The starting design was a nanobody that sat with its CDR2 and CDR3 loops against a largely helical face of a bacterial plasmid maintenance system killer protein. Every structure and change in binding described here came from a computer model judging predicted interfaces, and none was measured.

Target sequence: MIKNFKDKETERLFKTGISKKLPSHIIKTAIRKLDMLDAAYEIKDLEIPPGNRLERLKGNLKEYYSIRINDQYRIIFKFEQGNAYDVQIIDYHK

Starting nanobody: QVQLVESGGGLVQAGDSLRVSCAGSGFTGDPYAVGWFRQAPGKEREFVASIIGEDIPKYADSVRGRFTISRDNAESMMYLQMNSLKPEDTAVYYCAASLKRRYPMRSPSNYDYWGQGTQVTVSS

Structure prediction before any mutation:
């Protein structure tokens, strides 16, 4: 279950299905990935579908996982005991 | 006009399995989400399970690991497989459908259409 968000725009998208600041072409995919994250009971649940490209981040973000929206955007989050924290959509330009 | 009709309820023994079904008709497209709720005598209606599309299921903690929700959009069918049934699972089970994304899908107020219910009774 998603417990909190790192930024207001990600929170608004999840709670309302609407965003004016995020690119319109990612909105449906971002919502679906957030719904998957909210439904997850354990981190392994997010390995499916494989297109999530679930990974643990490194360096300053080593406590975070990410799942892919597209080549440019990802969702990053902490995950503990079936709950997701500090959920944020980021521009992951690599 | 949209209708949801549950079937498959009955009387079973503790530890048994039972599958309830929900047939949908009158939809002009696939519902965004479907859910199962239950109501025991003298209690409020409670969330059992929901599924977004065909592949994002969610369960109440009391049934997780024992119950499986599924749906077949091509046949307009929704299912709840109930394994390892307990007397506490005794209730009228209702299917529900939401045409649009709403959150949280565990809230009964977020569903547009409801079935009439099917009785499940689990004796000890």
């Amino acid at each position: 279950m998603i417990k909190n968000f790192k930024d207001k725009e990600t929170e608004r998208l999840f709670k309302t299905g609407i965003s004016k600041k995020l690119p319109s072409h990612i909105i449906k995919t971002a919502i679906r990935k957030l719904d998957m994250l909210d439904a997850a009971y354990e981190i392994k649940d997010l390995e499916i579908p494989p297109g999530n490209r679930l990974e643990r981040l490194k360096g300053n973000l080593k406590e975070y996982y990410s799942i892919r929206i597209n080549d440019q955007y990802r969702i990053i989050f902490k995950f503990e005991q079936g709950n997701a924290y500090d959920v944020q959509i980021i521009d992951y330009h690599k | 006009q949209v209708q949801l009709v549950e079937s498959g309820g009955g009387l079973v023994q503790a530890g048994d399995s039972l599958r309830v079904s929900c047939a949908g008709s009158g939809f002009t497209g696939d519902p965004y989400a479907v859910g199962w709720f239950r109501q025991a005598p003298g209690k409020e209606r409670e969330f059992v399970a929901s599924i977004i599309g065909e592949d994002i299921p969610k369960y109440a903690d009391s049934v997780r690991g024992r119950f499986t929700i599924s749906r077949d959009n091509a046949e307009s069918m929704m299912y709840l497989q109930m394994n390892s049934l307990k007397p506490e699972d005794t209730a009228v089970y209702y299917c529900a459908a939401s045409l649009k994304r709403r959150y949280p899908m565990r809230s009964p107020s977020n569903y547009d259409y409801w079935g009439q219910g099917t009785q499940v009774t689990v004796s000890s």

Residues are numbered sequentially along each chain, without an antibody scheme, and belong to the binder unless marked as the target's.

Two acidic target residues, D35 and D38, drew much of the contact. Target D35 formed a hydrogen bond with Y32 and a salt bridge with R101, and lay against I52 and I56. Target D38 paired with K58 and hydrogen-bonded to Y103. Around them, D55 paired with target R32, I56 covered target M36, R101 and Y103 reached target F14, and Y59 and R64 met target Y41. This design was the first reference, meaning the best so far, on which each new design was built and against which it was judged.

The first edit, P104G, replaced a CDR3 proline that had no lasting contact with the target. The design ranked worse. The glycine made no contact either, but neighboring Y103 lost target D38 while gaining target K15, and D55 lost its salt bridge. Proline restricts the backbone, so it may have been holding the tyrosine in place.

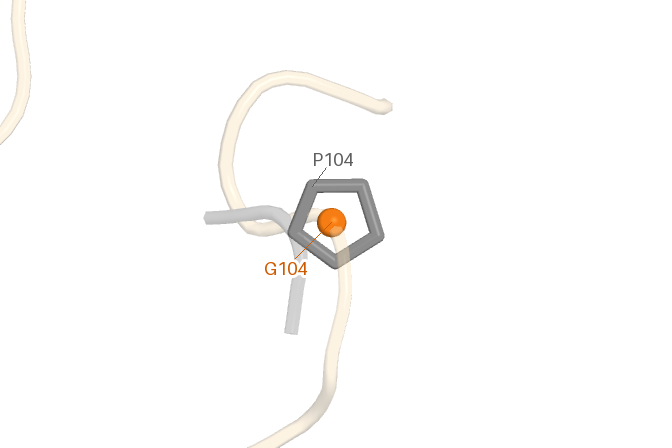
P104G is shown with no target residue near enough to draw; close-ups color the old side chain gray, the new one orange and target residues blue. Each close-up shows one of several predicted models, with close polar atoms joined by dashes; a bond that most other predictions lack is treated as absent in the text.

S107E put a negative charge at another CDR3 position that stood clear of the target. It scored level with the reference and was not kept. The glutamate found no partner, which probably explains why it mattered so little.

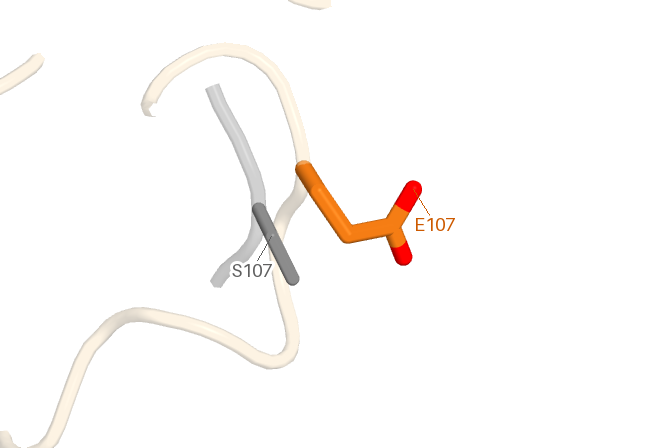
S107E is shown with no target residue in drawing range.

Next came Y59F with Y103Q. Y59 had a backbone hydrogen bond to target Y41, while Y103 lay against target F14 and D38. The pair was predicted to bind more weakly. F59 kept its bond, Q103 traded target D38 for hydrogen bonds to target K15 and D35, and R106 picked up target D38. However, D55 lost target R32 and I56 lost target M36, losses that may have outweighed the new bonds.

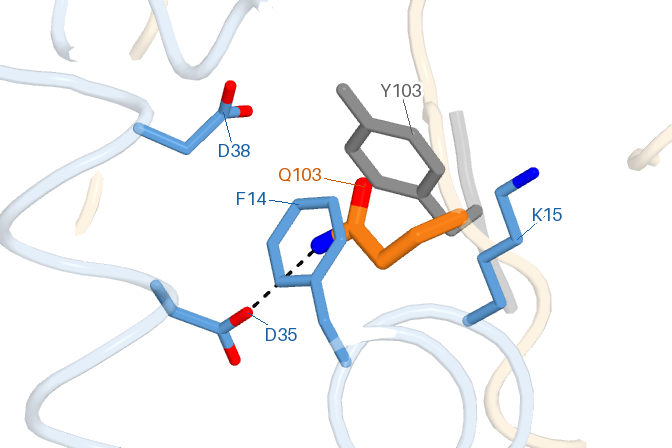
Y103Q is shown beside target F14, K15, D35 and D38.

Y32Q and Y59R changed the tyrosines that hydrogen-bonded to target D35 and Y41, respectively. This design scored below the reference. R59 preserved the backbone bond, but the shorter Q32 did not reach the target, and I52, D55 and R101 each lost a contact. A looser hold around target D35 was a plausible cause, though neither edit was tested alone.

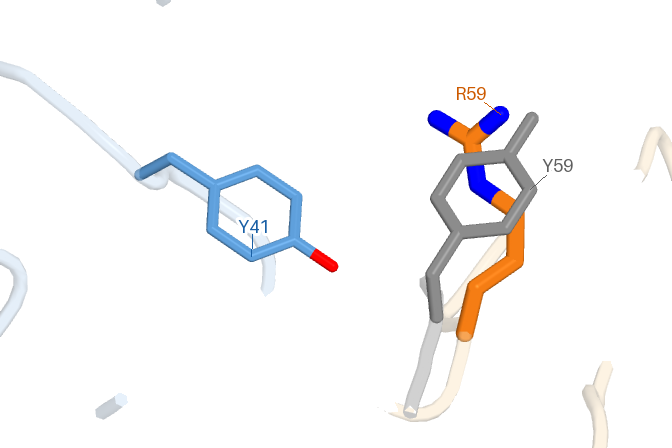
Y59R is shown with target Y41.

Y32E again replaced a partner of target D35, this time alongside R106H, whose arginine only grazed target M1. A weaker binder was expected. H106 settled against target M1, but E32 made no contact, and the links from D55 to target R32 and from R101 to target I31 disappeared. A glutamate would be a poor partner for an aspartate, since both are negative.

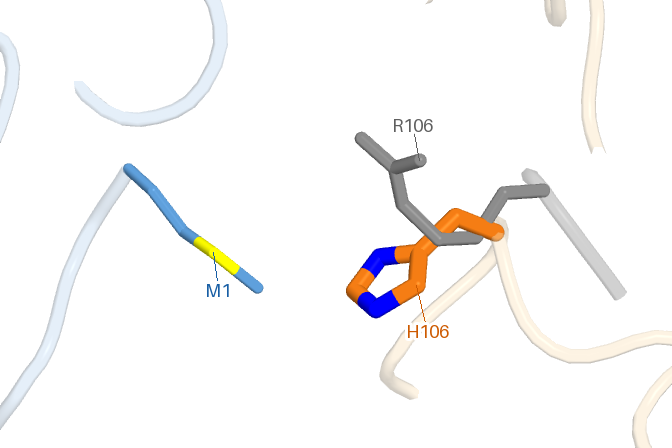
R106H is shown with target M1.

Y103G and P104G together removed the ring that lay against target F14 and D38 and the noncontacting proline beside it. The design ranked better and became the reference. G103 formed a backbone-to-backbone hydrogen bond with target K15, and K58 now made salt bridges to both target D35 and D38, although Y32, D55 and R101 each gave up a contact. Since P104G alone had ranked worse, removing the tyrosine made the difference in that setting, perhaps by letting the loop approach closely and leaving room for K58.

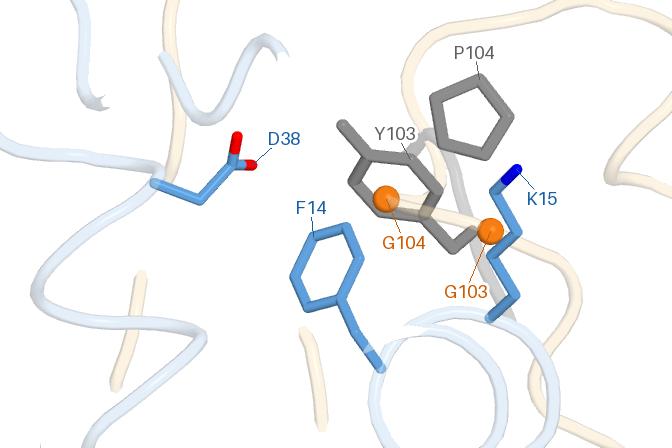
Y103G and P104G are shown near target F14, K15 and D38.

D55R reversed the charge of a residue that by now had no stable contact, and G104A added a methyl group where the glycine brushed target F14 and D38. The result ranked far worse. The model could not place this binder reliably, so there were no new contacts to read. Repulsion from target R32 or crowding of the glycine turn could each have contributed.

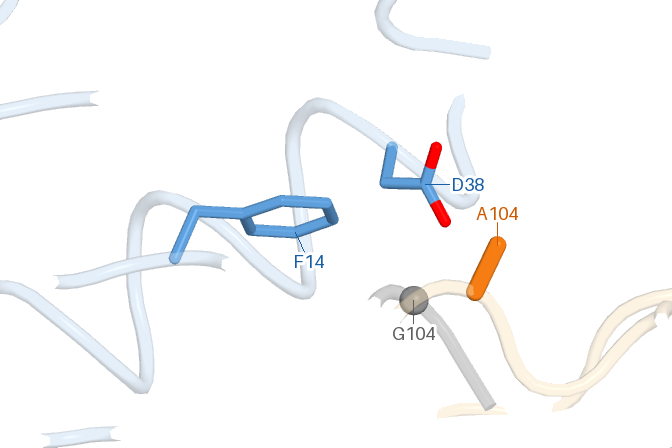
G104A is shown with target F14 and D38.

I52V shortened a CDR2 side chain that was only just in contact with target D35. It was predicted to bind more tightly and was carried forward. The valine rested more fully against that aspartate, suggesting that one carbon fewer let the loop sit closer.

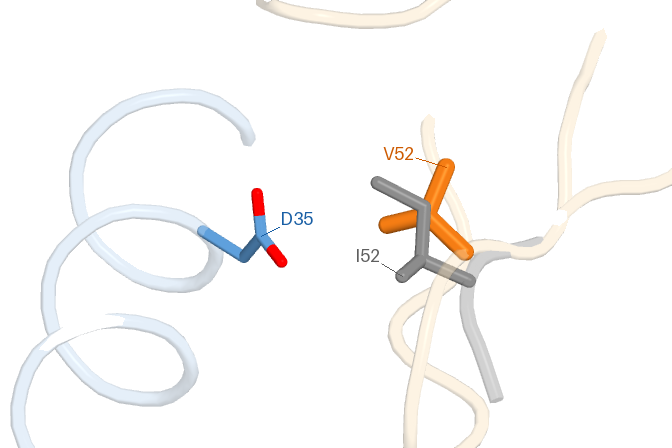
I52V is shown with target D35.

R101P and G103P put two prolines into CDR3. R101 had paired with target D35, hydrogen-bonded to the backbone of target F14 and touched target T16, while G103 bonded to the backbone of target K15. This design scored far below the reference, and its position on the target was uncertain. Proline has neither a charge nor a backbone NH and stiffens the chain, so it probably could replace neither residue.

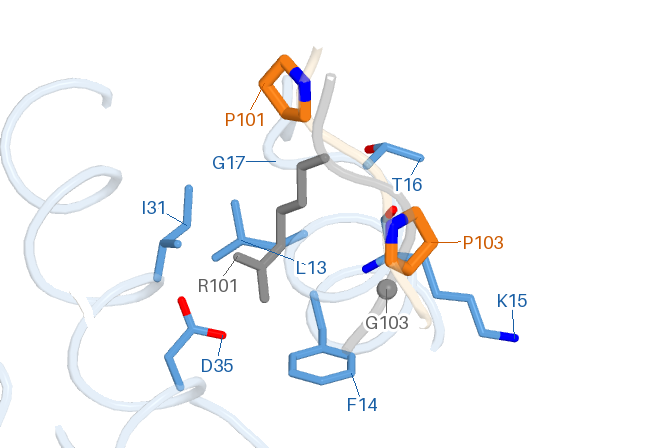
R101P and G103P are laid onto the reference pose, near target F14, K15, T16, I31 and D35.

P57K replaced a CDR2 proline that lightly touched target A39. The design was expected to be a much weaker binder. The lysine made the same faint contact, and Y32 and Y59 regained hydrogen bonds, but K58 lost target D35 and E54 lost a salt bridge to target R32. Freeing the backbone may have shifted these neighbors.

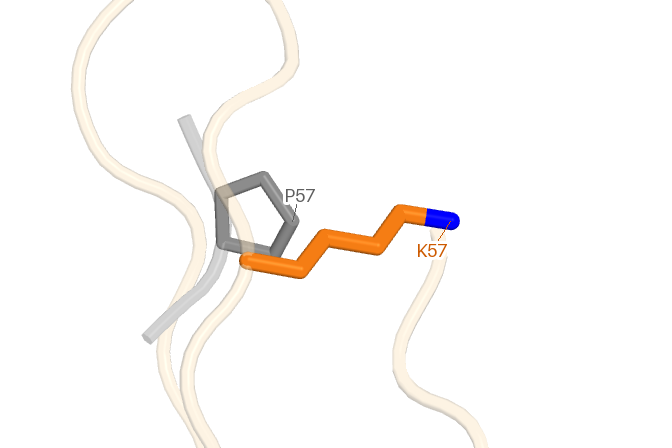
P57K is shown with no target residue close enough to appear.

P57K was then combined with M105F, at a CDR3 position with no persistent target contact. This pair scored above the reference and replaced it, bringing the kept edits to I52V, P57K, Y103G, P104G and M105F. F105 stayed off the target and E54 again lost its salt bridge, but K58 held target D35 and R101 gained contacts with target G17 and I31. With K57 present, M105F thus turned a large loss into a gain, possibly by bracing CDR3 from within.

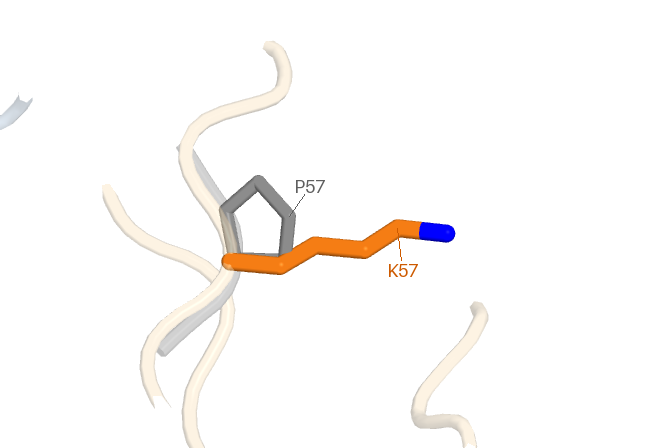
P57K, from the design that also carried M105F, is shown with no target residue in range.

I56Q made a polar residue of the isoleucine lying across target D35 and M36. It ranked far worse, with no dependable placement of the binder. An amide was probably a poor substitute for a hydrocarbon surface against methionine.

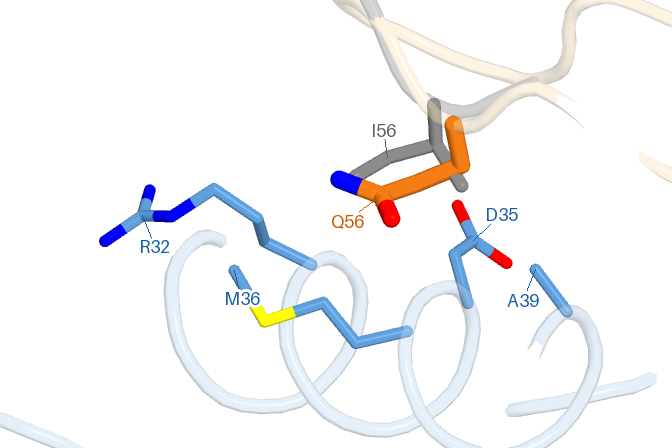
I56Q is shown with target R32, D35, M36 and A39.

I56L changed the branching of that same side chain, while G103R added a long one at the glycine bonded to target K15. Much weaker binding was predicted, and no trustworthy complex emerged. Arginine may not have fitted where the backbones met, but this design could not separate the two edits.

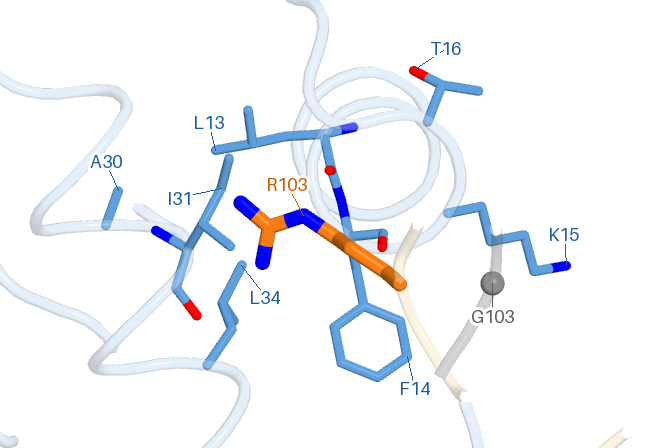
G103R is laid onto the reference pose, near target F14, K15, I31 and L34.

I56R and K58D altered both the contact with target M36 and the lysine bridging target D35 and D38. The pair scored far below the reference. The model again settled on no clear arrangement. One edit brought charge to a hydrophobic contact and the other set an acid beside two acids, so either could have been responsible.

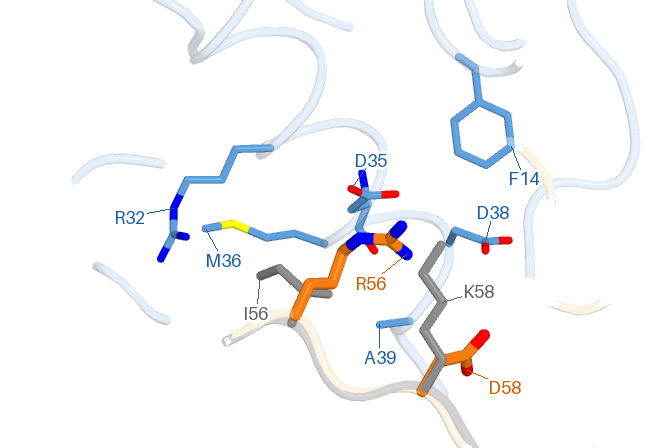
I56R and K58D are laid onto the reference pose, near target D35, M36, D38 and A39.

K57V changed a residue that skimmed target A39, and R101H shortened the arginine spanning target F14, T16, G17, I31 and D35. The design ranked worse. V57 remained peripheral, while H101 kept the bond to the target F14 backbone but lost target T16 and the salt bridge to target D35. Histidine is shorter and mostly neutral, which made the missing charge pair a likely contributor.

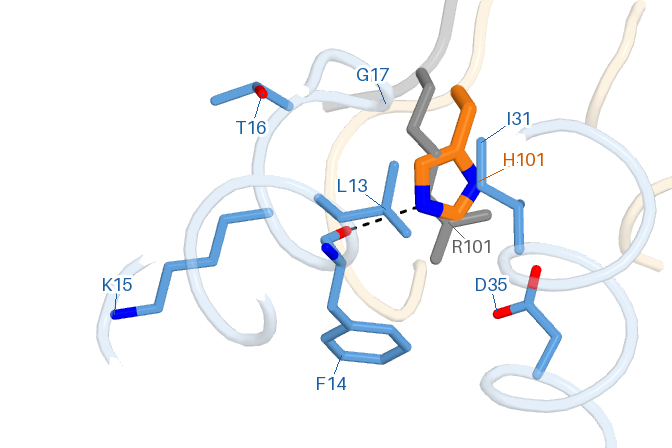
R101H is shown with target F14, T16, G17, I31 and D35.

I56W and G104V enlarged the residue covering target D35 and M36 and the glycine at the edge of target F14 and D38. The expected result was a far weaker binder. Its placement was too uncertain to interpret, though added bulk at either site could have kept the surfaces apart.

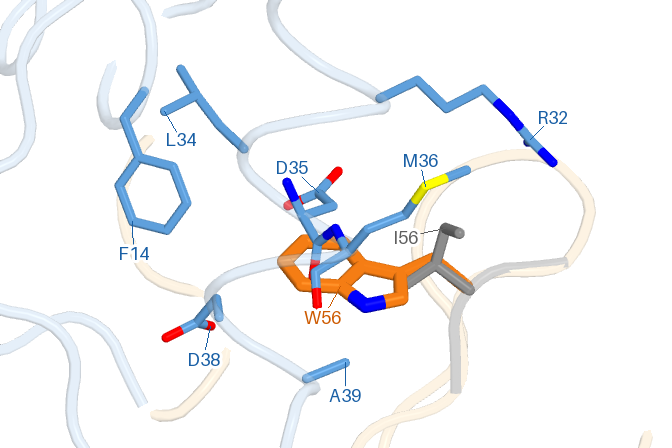
I56W is laid onto the reference pose, near target R32, D35, M36 and A39.

D55T removed an aspartate that was once more paired with target R32, and K58E reversed the charge facing target D35 and D38. This design was predicted to bind much more weakly. T55 made no contact, and E58 sat close to the like-charged target D38. G103 also lost its backbone bond and R101 lost target T16 and G17, suggesting that the disrupted charge pairs unsettled CDR3 too.

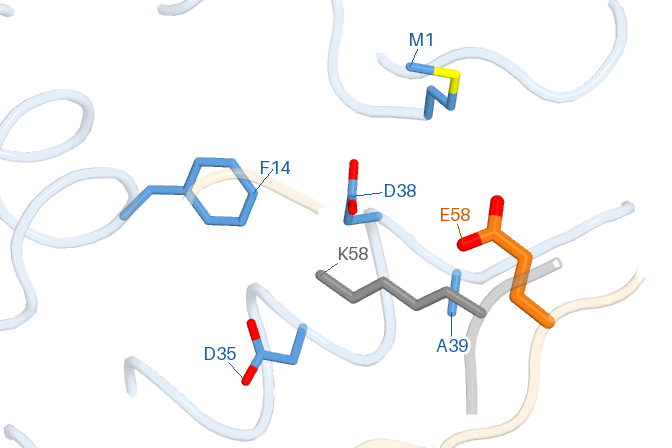
K58E is shown with target F14, D35, D38 and A39.

I56L was also tried alone, replacing the isoleucine against target D35 and M36 with its isomer. It scored far below the reference. Leucine touched the same two residues, so the contacts did not explain the drop. Isoleucine's branch next to the backbone may have mattered for the fit or the shape of the loop.

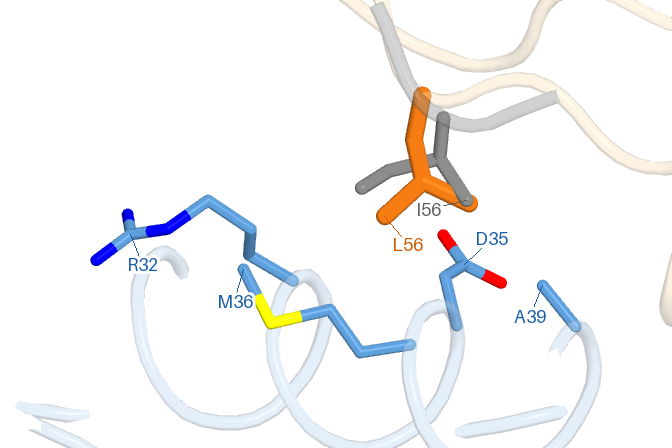
I56L is shown with target R32, D35, M36 and A39.

K58H replaced the lysine that paired with target D35 and D38 and touched target A39. The design ranked far worse. Histidine hydrogen-bonded to the backbone of target A39 and leaned against target Y41, but made neither salt bridge, and R106 lost its own to target D38. The new contacts apparently could not make up for the missing positive charge.

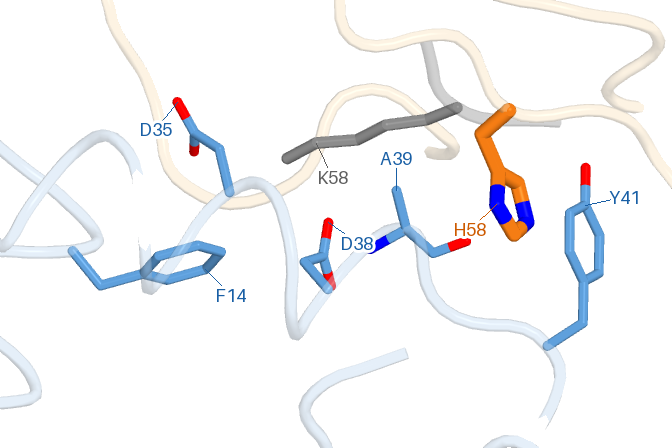
K58H is shown with target F14, D35, D38, A39 and Y41.

The best design overall carried I52V, P57K, Y103G, P104G and M105F. It ranked far better than the start, and its interface was predicted with confidence.

Final nanobody: QVQLVESGGGLVQAGDSLRVSCAGSGFTGDPYAVGWFRQAPGKEREFVASIVGEDIKKYADSVRGRFTISRDNAESMMYLQMNSLKPEDTAVYYCAASLKRRGGFRSPSNYDYWGQGTQVTVSS

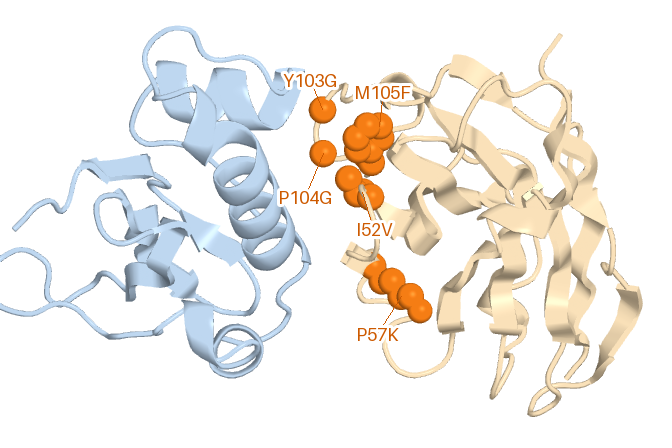
The final complex is shown with the target in pale blue, the binder in pale orange and the side chains that differ from the start as orange spheres.

The predictions favored long, positively charged side chains around the target's two aspartates: K58 reaching both D35 and D38, R101 reaching D35, and R106 reaching D38. Beside them, they favored isoleucine specifically at position 56, against target M36, with an acid at 55 facing target R32 and framework R64 resting on target Y41. In CDR3 they favored glycines at 103 and 104 together, with the loop's backbone bonded to target K15. Valine at 52 helped, as did phenylalanine at 105 alongside K57, although neither was a main contact in the final complex.

The predictions argued against acids or histidine at 58, any of the tested replacements for I56, and K57 without F105. Designs that replaced R101 or filled in either glycine also ranked worse, though each carried a second edit. Above all, the modelled target favored a binder that supplied positive charge to its acidic patch and had loops shaped to lie close against it.